The target is a DUF6966 domain-containing protein from Enterobacteriaceae.

Target sequence: MKNDVRKLIADIVKILRENDEGYWADIFEKHSVELNYNYDECLYKLRGLYGGMGSFNDLVLHRSGMPLKDENNELDLLRKELYRLIK

Starting nanobody (VHH), numbered sequentially along the chain: QVQLVESGGGLVQAGGTLKLSCAASGSTLSGYSLAWYRQAPGKQRELVASIGFLGGTSYADSVKGRFTISKDNAENTLYLRMNSLKPEDTAVYYCKARNYVNGIRSDYWGQGTQVTVSS

Modelled complex:
Amino acid sequence: MKNDVRKLIADIVKILRENDEGYWADIFEKHSVELNYNYDECLYKLRGLYGGMGSFNDLVLHRSGMPLKDENNELDLLRKELYRLIK
Amino acid sequence: QVQLVESGGGLVQAGGTLKLSCAASGSTLSGYSLAWYRQAPGKQRELVASIGFLGGTSYADSVKGRFTISKDNAENTLYLRMNSLKPEDTAVYYCKARNYVNGIRSDYWGQGTQVTVSS
């Protein structure tokens, strides 16, 4: 499970950085480092990113002001699987 | 709000080097994710490189190994060092800053600086 969470976070970071979401990418990368030191606290913080208006779960990737299709479908799969593992 | 002004563009021969600067005012850059975009004539604006507020970087495949994004928080300036320039790098280069406040995304753009690479 810990290795699966780390892999999903790495995949999320990659797609975020490739699509100009460096803010969110840095947050997830920081948490990936923290998994090695404080796993349960990191899971608590990760769950917190999914709640509320404007949360990670609301994020839509864009190019030139237009929502992307394939990239958002991939992000949706990754963030749903991550949530399934950390809940 | 942050205001962004690019500089350092110009005419350079293929294989050459340029360093672009993007000076920010009105706010510090420390909380922003930052990026360089470029737009060649007749093409859509494309992401070239990005740097997150904690320093994580990413590059378009077409510029990996040739371009370096960096920032200096003390000078409140974003940089793009461009090595091994090719004619296909010819474009107007724009810097962009993005932050999130209460979940609301705000993007701020510079006016651009022209880079022209002759063969």

All structures and binding effects described here are computed predictions, and none has been measured.

The first design carries S33T in CDR1 and ranks worse than the starting nanobody. The binder's Ser33 rests against target Gly22 and Tyr23, whereas the threonine variant cannot be placed on the target with confidence. Threonine keeps the hydroxyl and adds only a methyl group, and the contacts do not explain the loss. Serine stays.

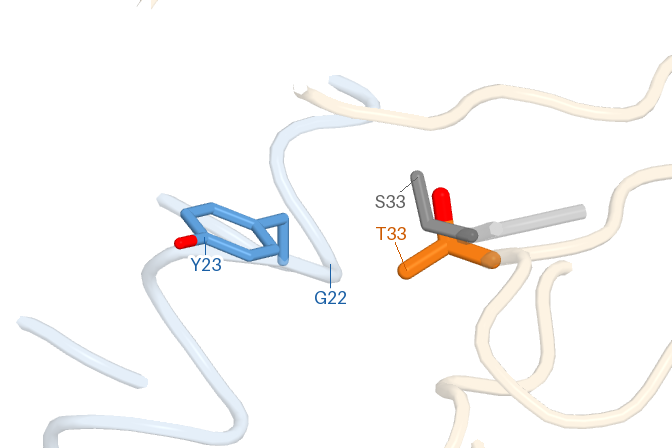
S33T beside target Gly22 and Tyr23, with the old side chain gray, the new one orange and target residues blue, as in all close-ups. Each close-up shows one of several predicted models, with close polar atoms joined by dashes; the text follows the consensus of the predictions, so the two can differ.

With G52K in CDR2, predicted binding is greatly reduced. The binder's Gly52 only grazes Gly22 and Asp26 on a target helix, and the lysine variant yields no reliable complex. Although lysine could in principle pair with the aspartate, there is probably no room for a side chain where the loop passes the helix.

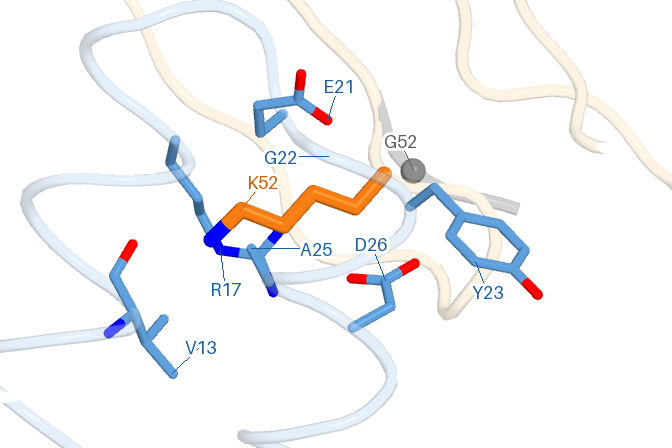
G52K laid onto the earlier design's pose, near target Arg17, Gly22, Tyr23 and Asp26.

R105L, in CDR3, is expected to reduce affinity sharply. The binder's Arg105 forms a salt bridge with target Glu21 and a hydrogen bond with target His62. A leucine side chain can make neither, and the variant's docking is uncertain. This acidic target loop appears to need a positively charged partner.

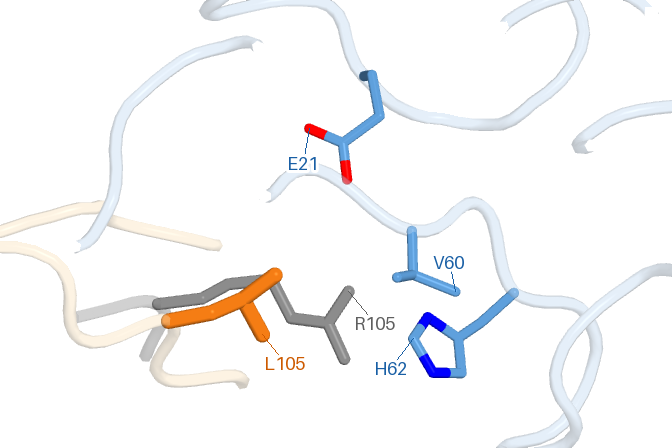
R105L with target Glu21, Val60 and His62.

R105H, at the same position, ranks far worse than the starting design. Histidine can form hydrogen bonds, but it is shorter than arginine and mostly uncharged at neutral pH, making it a poor substitute in the salt bridge to target Glu21. No dependable binding geometry emerges, which suggests that polarity alone is not enough.

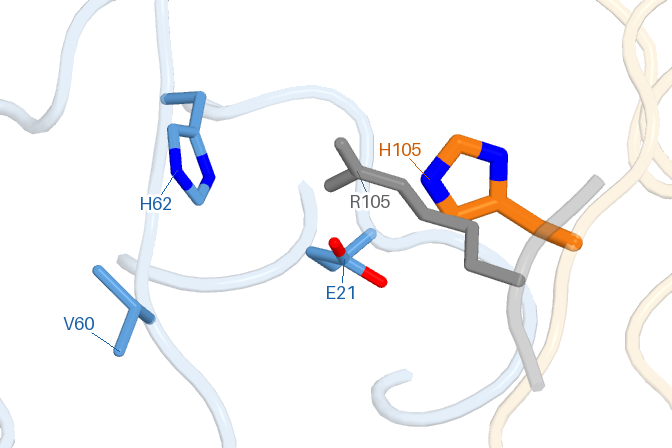
R105H with target Glu21, Val60 and His62.

The CDR2 mutation F53L leaves predicted binding essentially unchanged. The binder's Phe53 lies against target Tyr23, Asp26 and Ile27, and its backbone hydrogen-bonds to Asp26. Leucine keeps that bond and the packing on Tyr23 but gives up the other packing. The retained contacts may therefore matter more than the aromatic ring. With nothing gained, phenylalanine is kept.

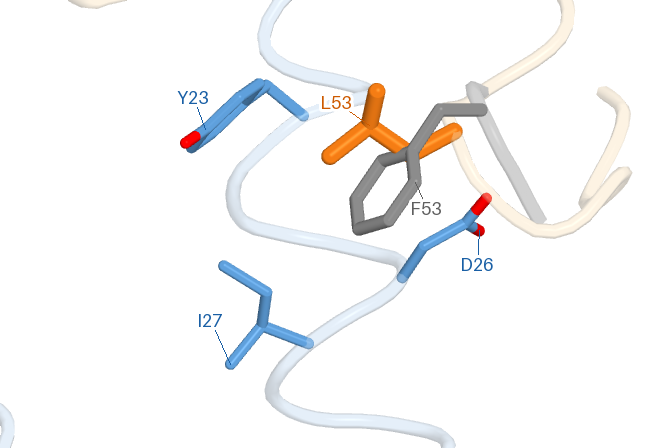
F53L with target Tyr23, Asp26 and Ile27.

Next, L54Y in CDR2 causes a large reduction in predicted binding. The binder's Leu54 sits against target Asp26 and Lys30 and also makes a backbone hydrogen bond to Asp26. The tyrosine variant has no trustworthy placement. Its longer, rigid side chain may fit the helix surface poorly and pull the loop's backbone away from the aspartate.

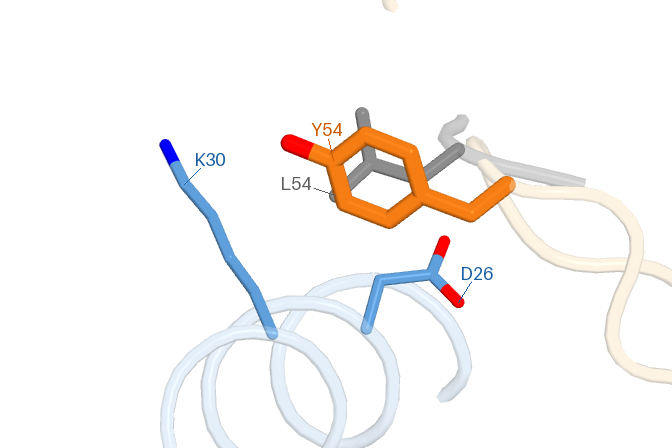
L54Y with target Asp26 and Lys30.

The design with G52T ranks far below the starting nanobody. Threonine is much smaller than lysine, yet putting it in place of the glycine that skims target Gly22 and Asp26 also leaves the complex poorly defined. The binder's CDR2 may need the absence of a side chain here, or a backbone shape that glycine adopts most easily.

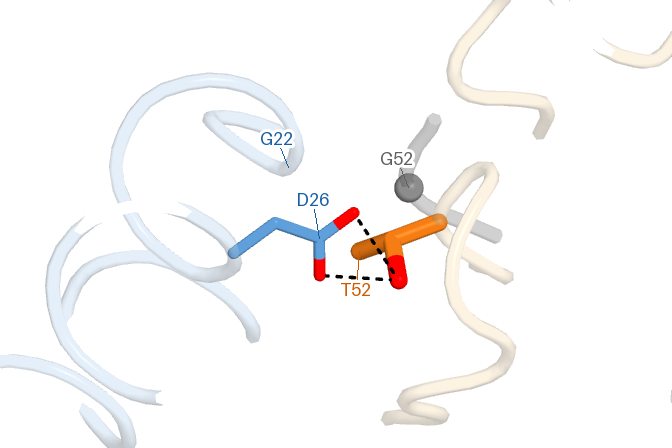
G52T with target Gly22 and Asp26.

S33H, in CDR1, is expected to reduce affinity substantially. It puts an imidazole ring where the small serine meets target Gly22 and Tyr23, and no credible bound arrangement is found. A surface formed by a glycine lets the binder approach closely, so a ring probably crowds it.

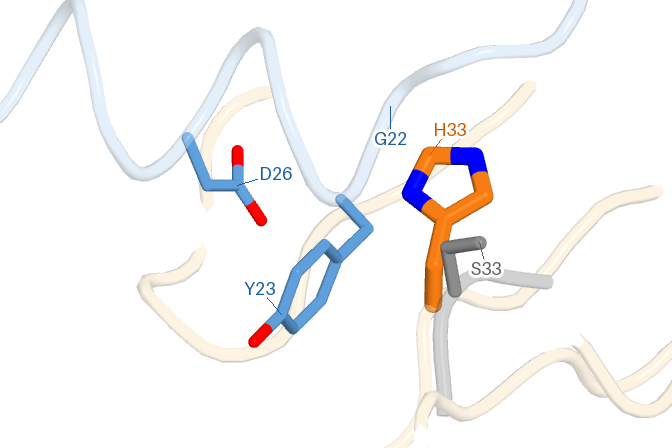
S33H with target Gly22, Tyr23 and Asp26.

With R98H in CDR3, predicted binding is improved. The binder's Arg98 forms a salt bridge with target Glu21 and a hydrogen bond to the backbone of target Asp20, while His98 simply packs against Glu21. Meanwhile, the binder's Arg105 releases target His62 and gains a salt bridge and a backbone hydrogen bond with Asp20. One reading is that the neighboring arginines compete for the acidic loop, and removing one lets the other engage it more fully. R98H becomes the best design so far.

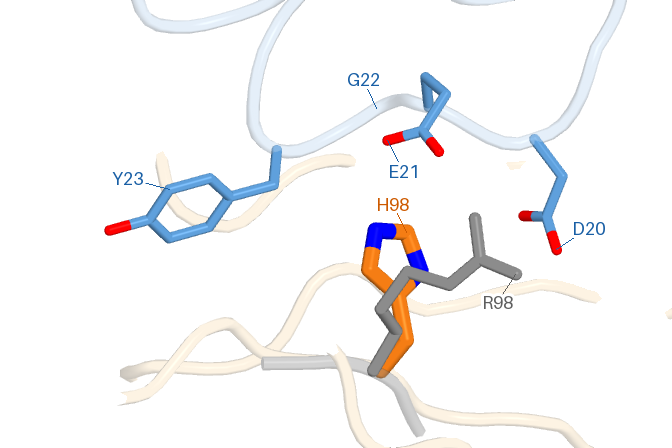
R98H with target Asp20, Glu21, Gly22 and Tyr23.

Adding Y100F in CDR3 gives a design that ranks far worse than R98H alone. The binder's Tyr100 hydrogen-bonds to target Glu21 and lies against target Tyr23 and Trp24. Phenylalanine keeps the ring and lacks only the hydroxyl, yet the variant cannot be docked reliably. The bond to Glu21 thus seems central, perhaps because it holds the ring in place against the target's aromatic residues.

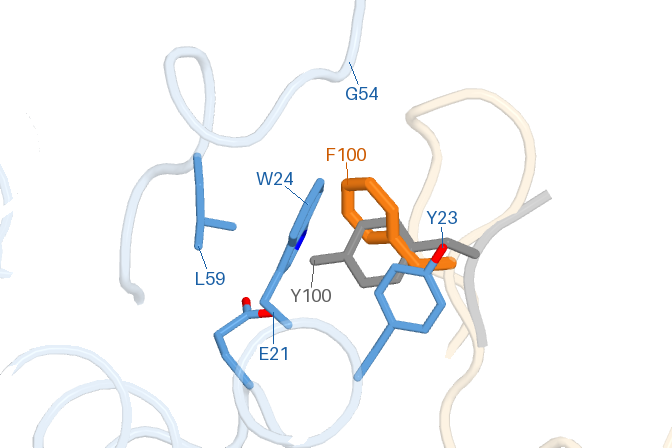
Y100F with target Glu21, Tyr23, Trp24, Gly54 and Leu59.

G56D in CDR2, also made on the R98H design, greatly reduces predicted binding. The backbone of the binder's Gly56 hydrogen-bonds to target Arg17 and Asp26, and with aspartate the binding mode is uncertain. A side chain likely disturbs this close backbone approach, and a negative charge near target Asp26 and Glu29 may add repulsion.

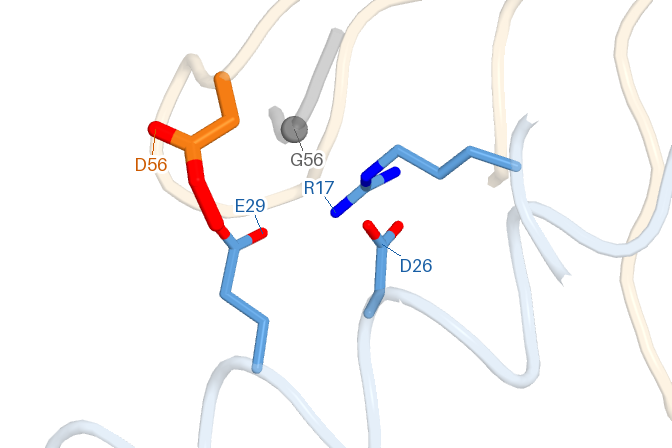
G56D with target Arg17, Asp26 and Glu29.

S33T, now combined with R98H, is expected to enhance affinity over the best design so far. Where serine packs against target Gly22 and Tyr23, Thr33 keeps the Gly22 contact and hydrogen-bonds to the Tyr23 backbone. The binder's His98 loses its packing on target Glu21. The new bond plausibly accounts for the gain, though the contacts do not show why the same mutation ranks worse alongside Arg98. A mutation's effect can evidently depend on the rest of the binder. S33T+R98H is carried forward.

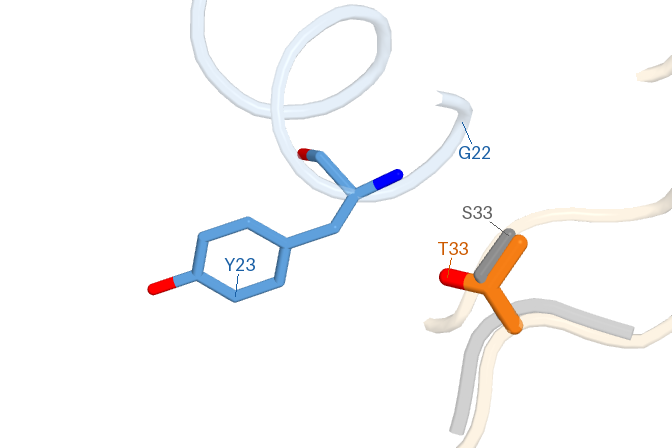
S33T with target Gly22 and Tyr23.

On this background, G56V in CDR2 ranks far worse. Val56 packs against target Arg17 and Glu29, but glycine's backbone hydrogen bonds to Arg17 and Asp26 are gone. The binder's Thr33 gains packing on target Tyr23, while its framework residues Tyr37 and Leu47 stop packing against target Asp20, and its Phe53 slips off target Ile27. As with aspartate, a side chain here seems to displace the backbone, at a cost the new packing does not repay.

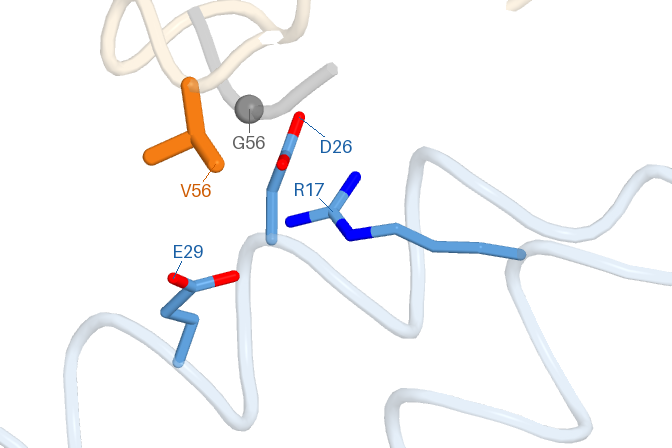
G56V with target Arg17, Asp26 and Glu29.

Predicted binding is improved when S58Y, in CDR2, is added to S33T+R98H. The binder's Ser58 touches only target Arg17, whereas Tyr58 spans both Arg17 and Glu18. A broad ring is well suited to lying along the hydrocarbon portions of these long, charged side chains. A close like-charge approach between binder Asp107 and target Asp20 also disappears, which may contribute. The best design so far is now S33T+S58Y+R98H.

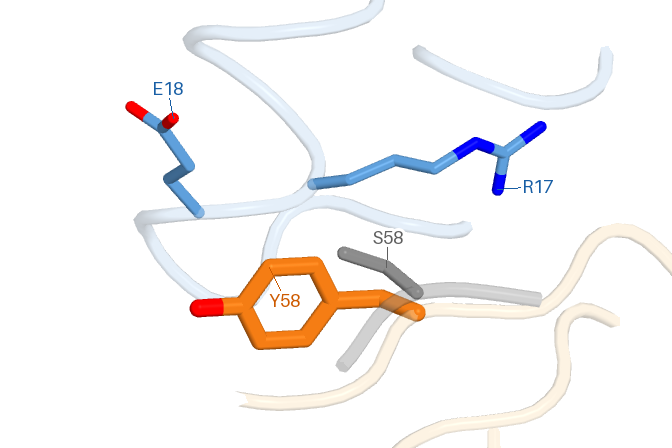
S58Y with target Arg17 and Glu18.

Introducing G52L into that design is expected to reduce affinity markedly. The binder's Gly52 makes only marginal contact with target Asp26. With leucine, the nanobody is modelled in a different pose, with Leu52 against target Leu77 and Leu78. Together with the lysine and threonine results, this suggests that the original arrangement cannot accommodate a side chain here, whether charged, polar or hydrophobic.

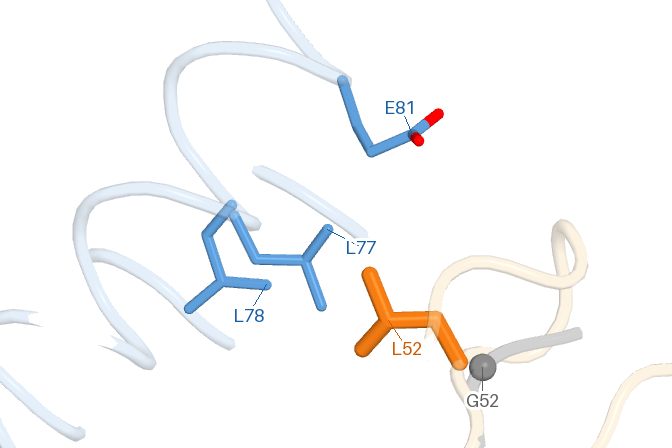
G52L with target Leu77, Leu78 and Glu81, the old binder laid onto the new pose.

The design with R105Q in CDR3 ranks far worse than S33T+S58Y+R98H. The binder's Arg105 now forms salt bridges with target Asp20 and Glu21 and hydrogen-bonds to the Asp20 backbone. Glutamine can donate hydrogen bonds but has no charge and less reach, and the variant gives no convincing complex. As with leucine and histidine, the likely cause is the loss of a long, positive side chain at the acidic loop.

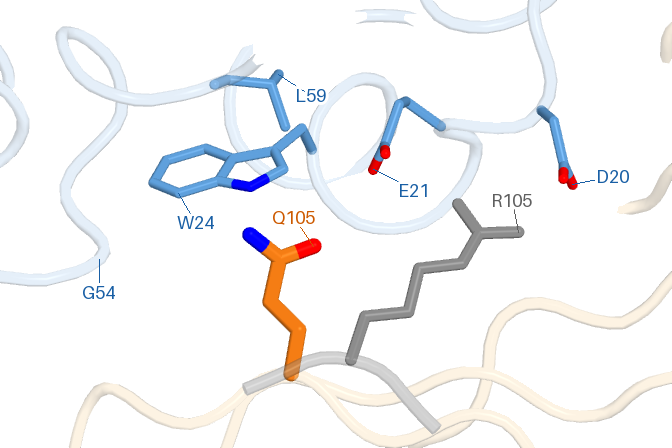
R105Q with target Asp20, Glu21, Trp24, Gly54 and Leu59.

The best design overall is S33T+S58Y+R98H, which ranks far better than the starting nanobody and has a confidently predicted interface.

Final sequence: QVQLVESGGGLVQAGGTLKLSCAASGSTLSGYTLAWYRQAPGKQRELVASIGFLGGTYYADSVKGRFTISKDNAENTLYLRMNSLKPEDTAVYYCKAHNYVNGIRSDYWGQGTQVTVSS

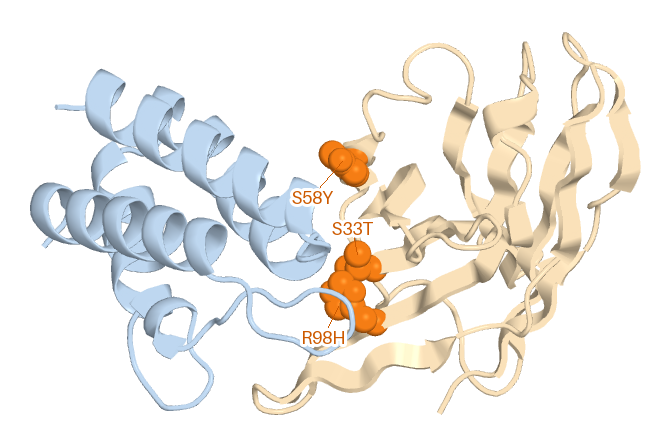
The whole final complex, with the target pale blue, the binder pale orange and the side chains that differ from the start as orange spheres.

The predictions favor a binder that meets the target's acidic Asp20–Glu21 loop with well-placed charges and hydrogen bonds. Binder position 105 needs arginine, and position 100 needs tyrosine, with its hydroxyl on target Glu21 and its ring on target Tyr23 and Trp24. The binder's Lys96, Tyr37 and Leu47 surround target Asp20, although none was varied. More positive charge is not always better, since histidine is preferred to arginine at binder position 98.

Along the target's helices, the predictions favor a close approach by CDR2, with the backbone of binder residues 53 to 56 hydrogen-bonded to target Asp26. This calls for glycine at binder positions 52 and 56, leucine rather than tyrosine at 54, and a hydrophobic residue, phenylalanine or leucine, at 53. Binder position 33 suits a small hydroxyl side chain against target Gly22 and Tyr23, with threonine preferred once His98 is present. Added bulk helps at binder position 58, where tyrosine covers target Arg17 and Glu18. The changes to avoid in the binder are side chains at 52 or 56, rings at 33 or 54, and loss of the Tyr100 hydroxyl or the Arg105 charge.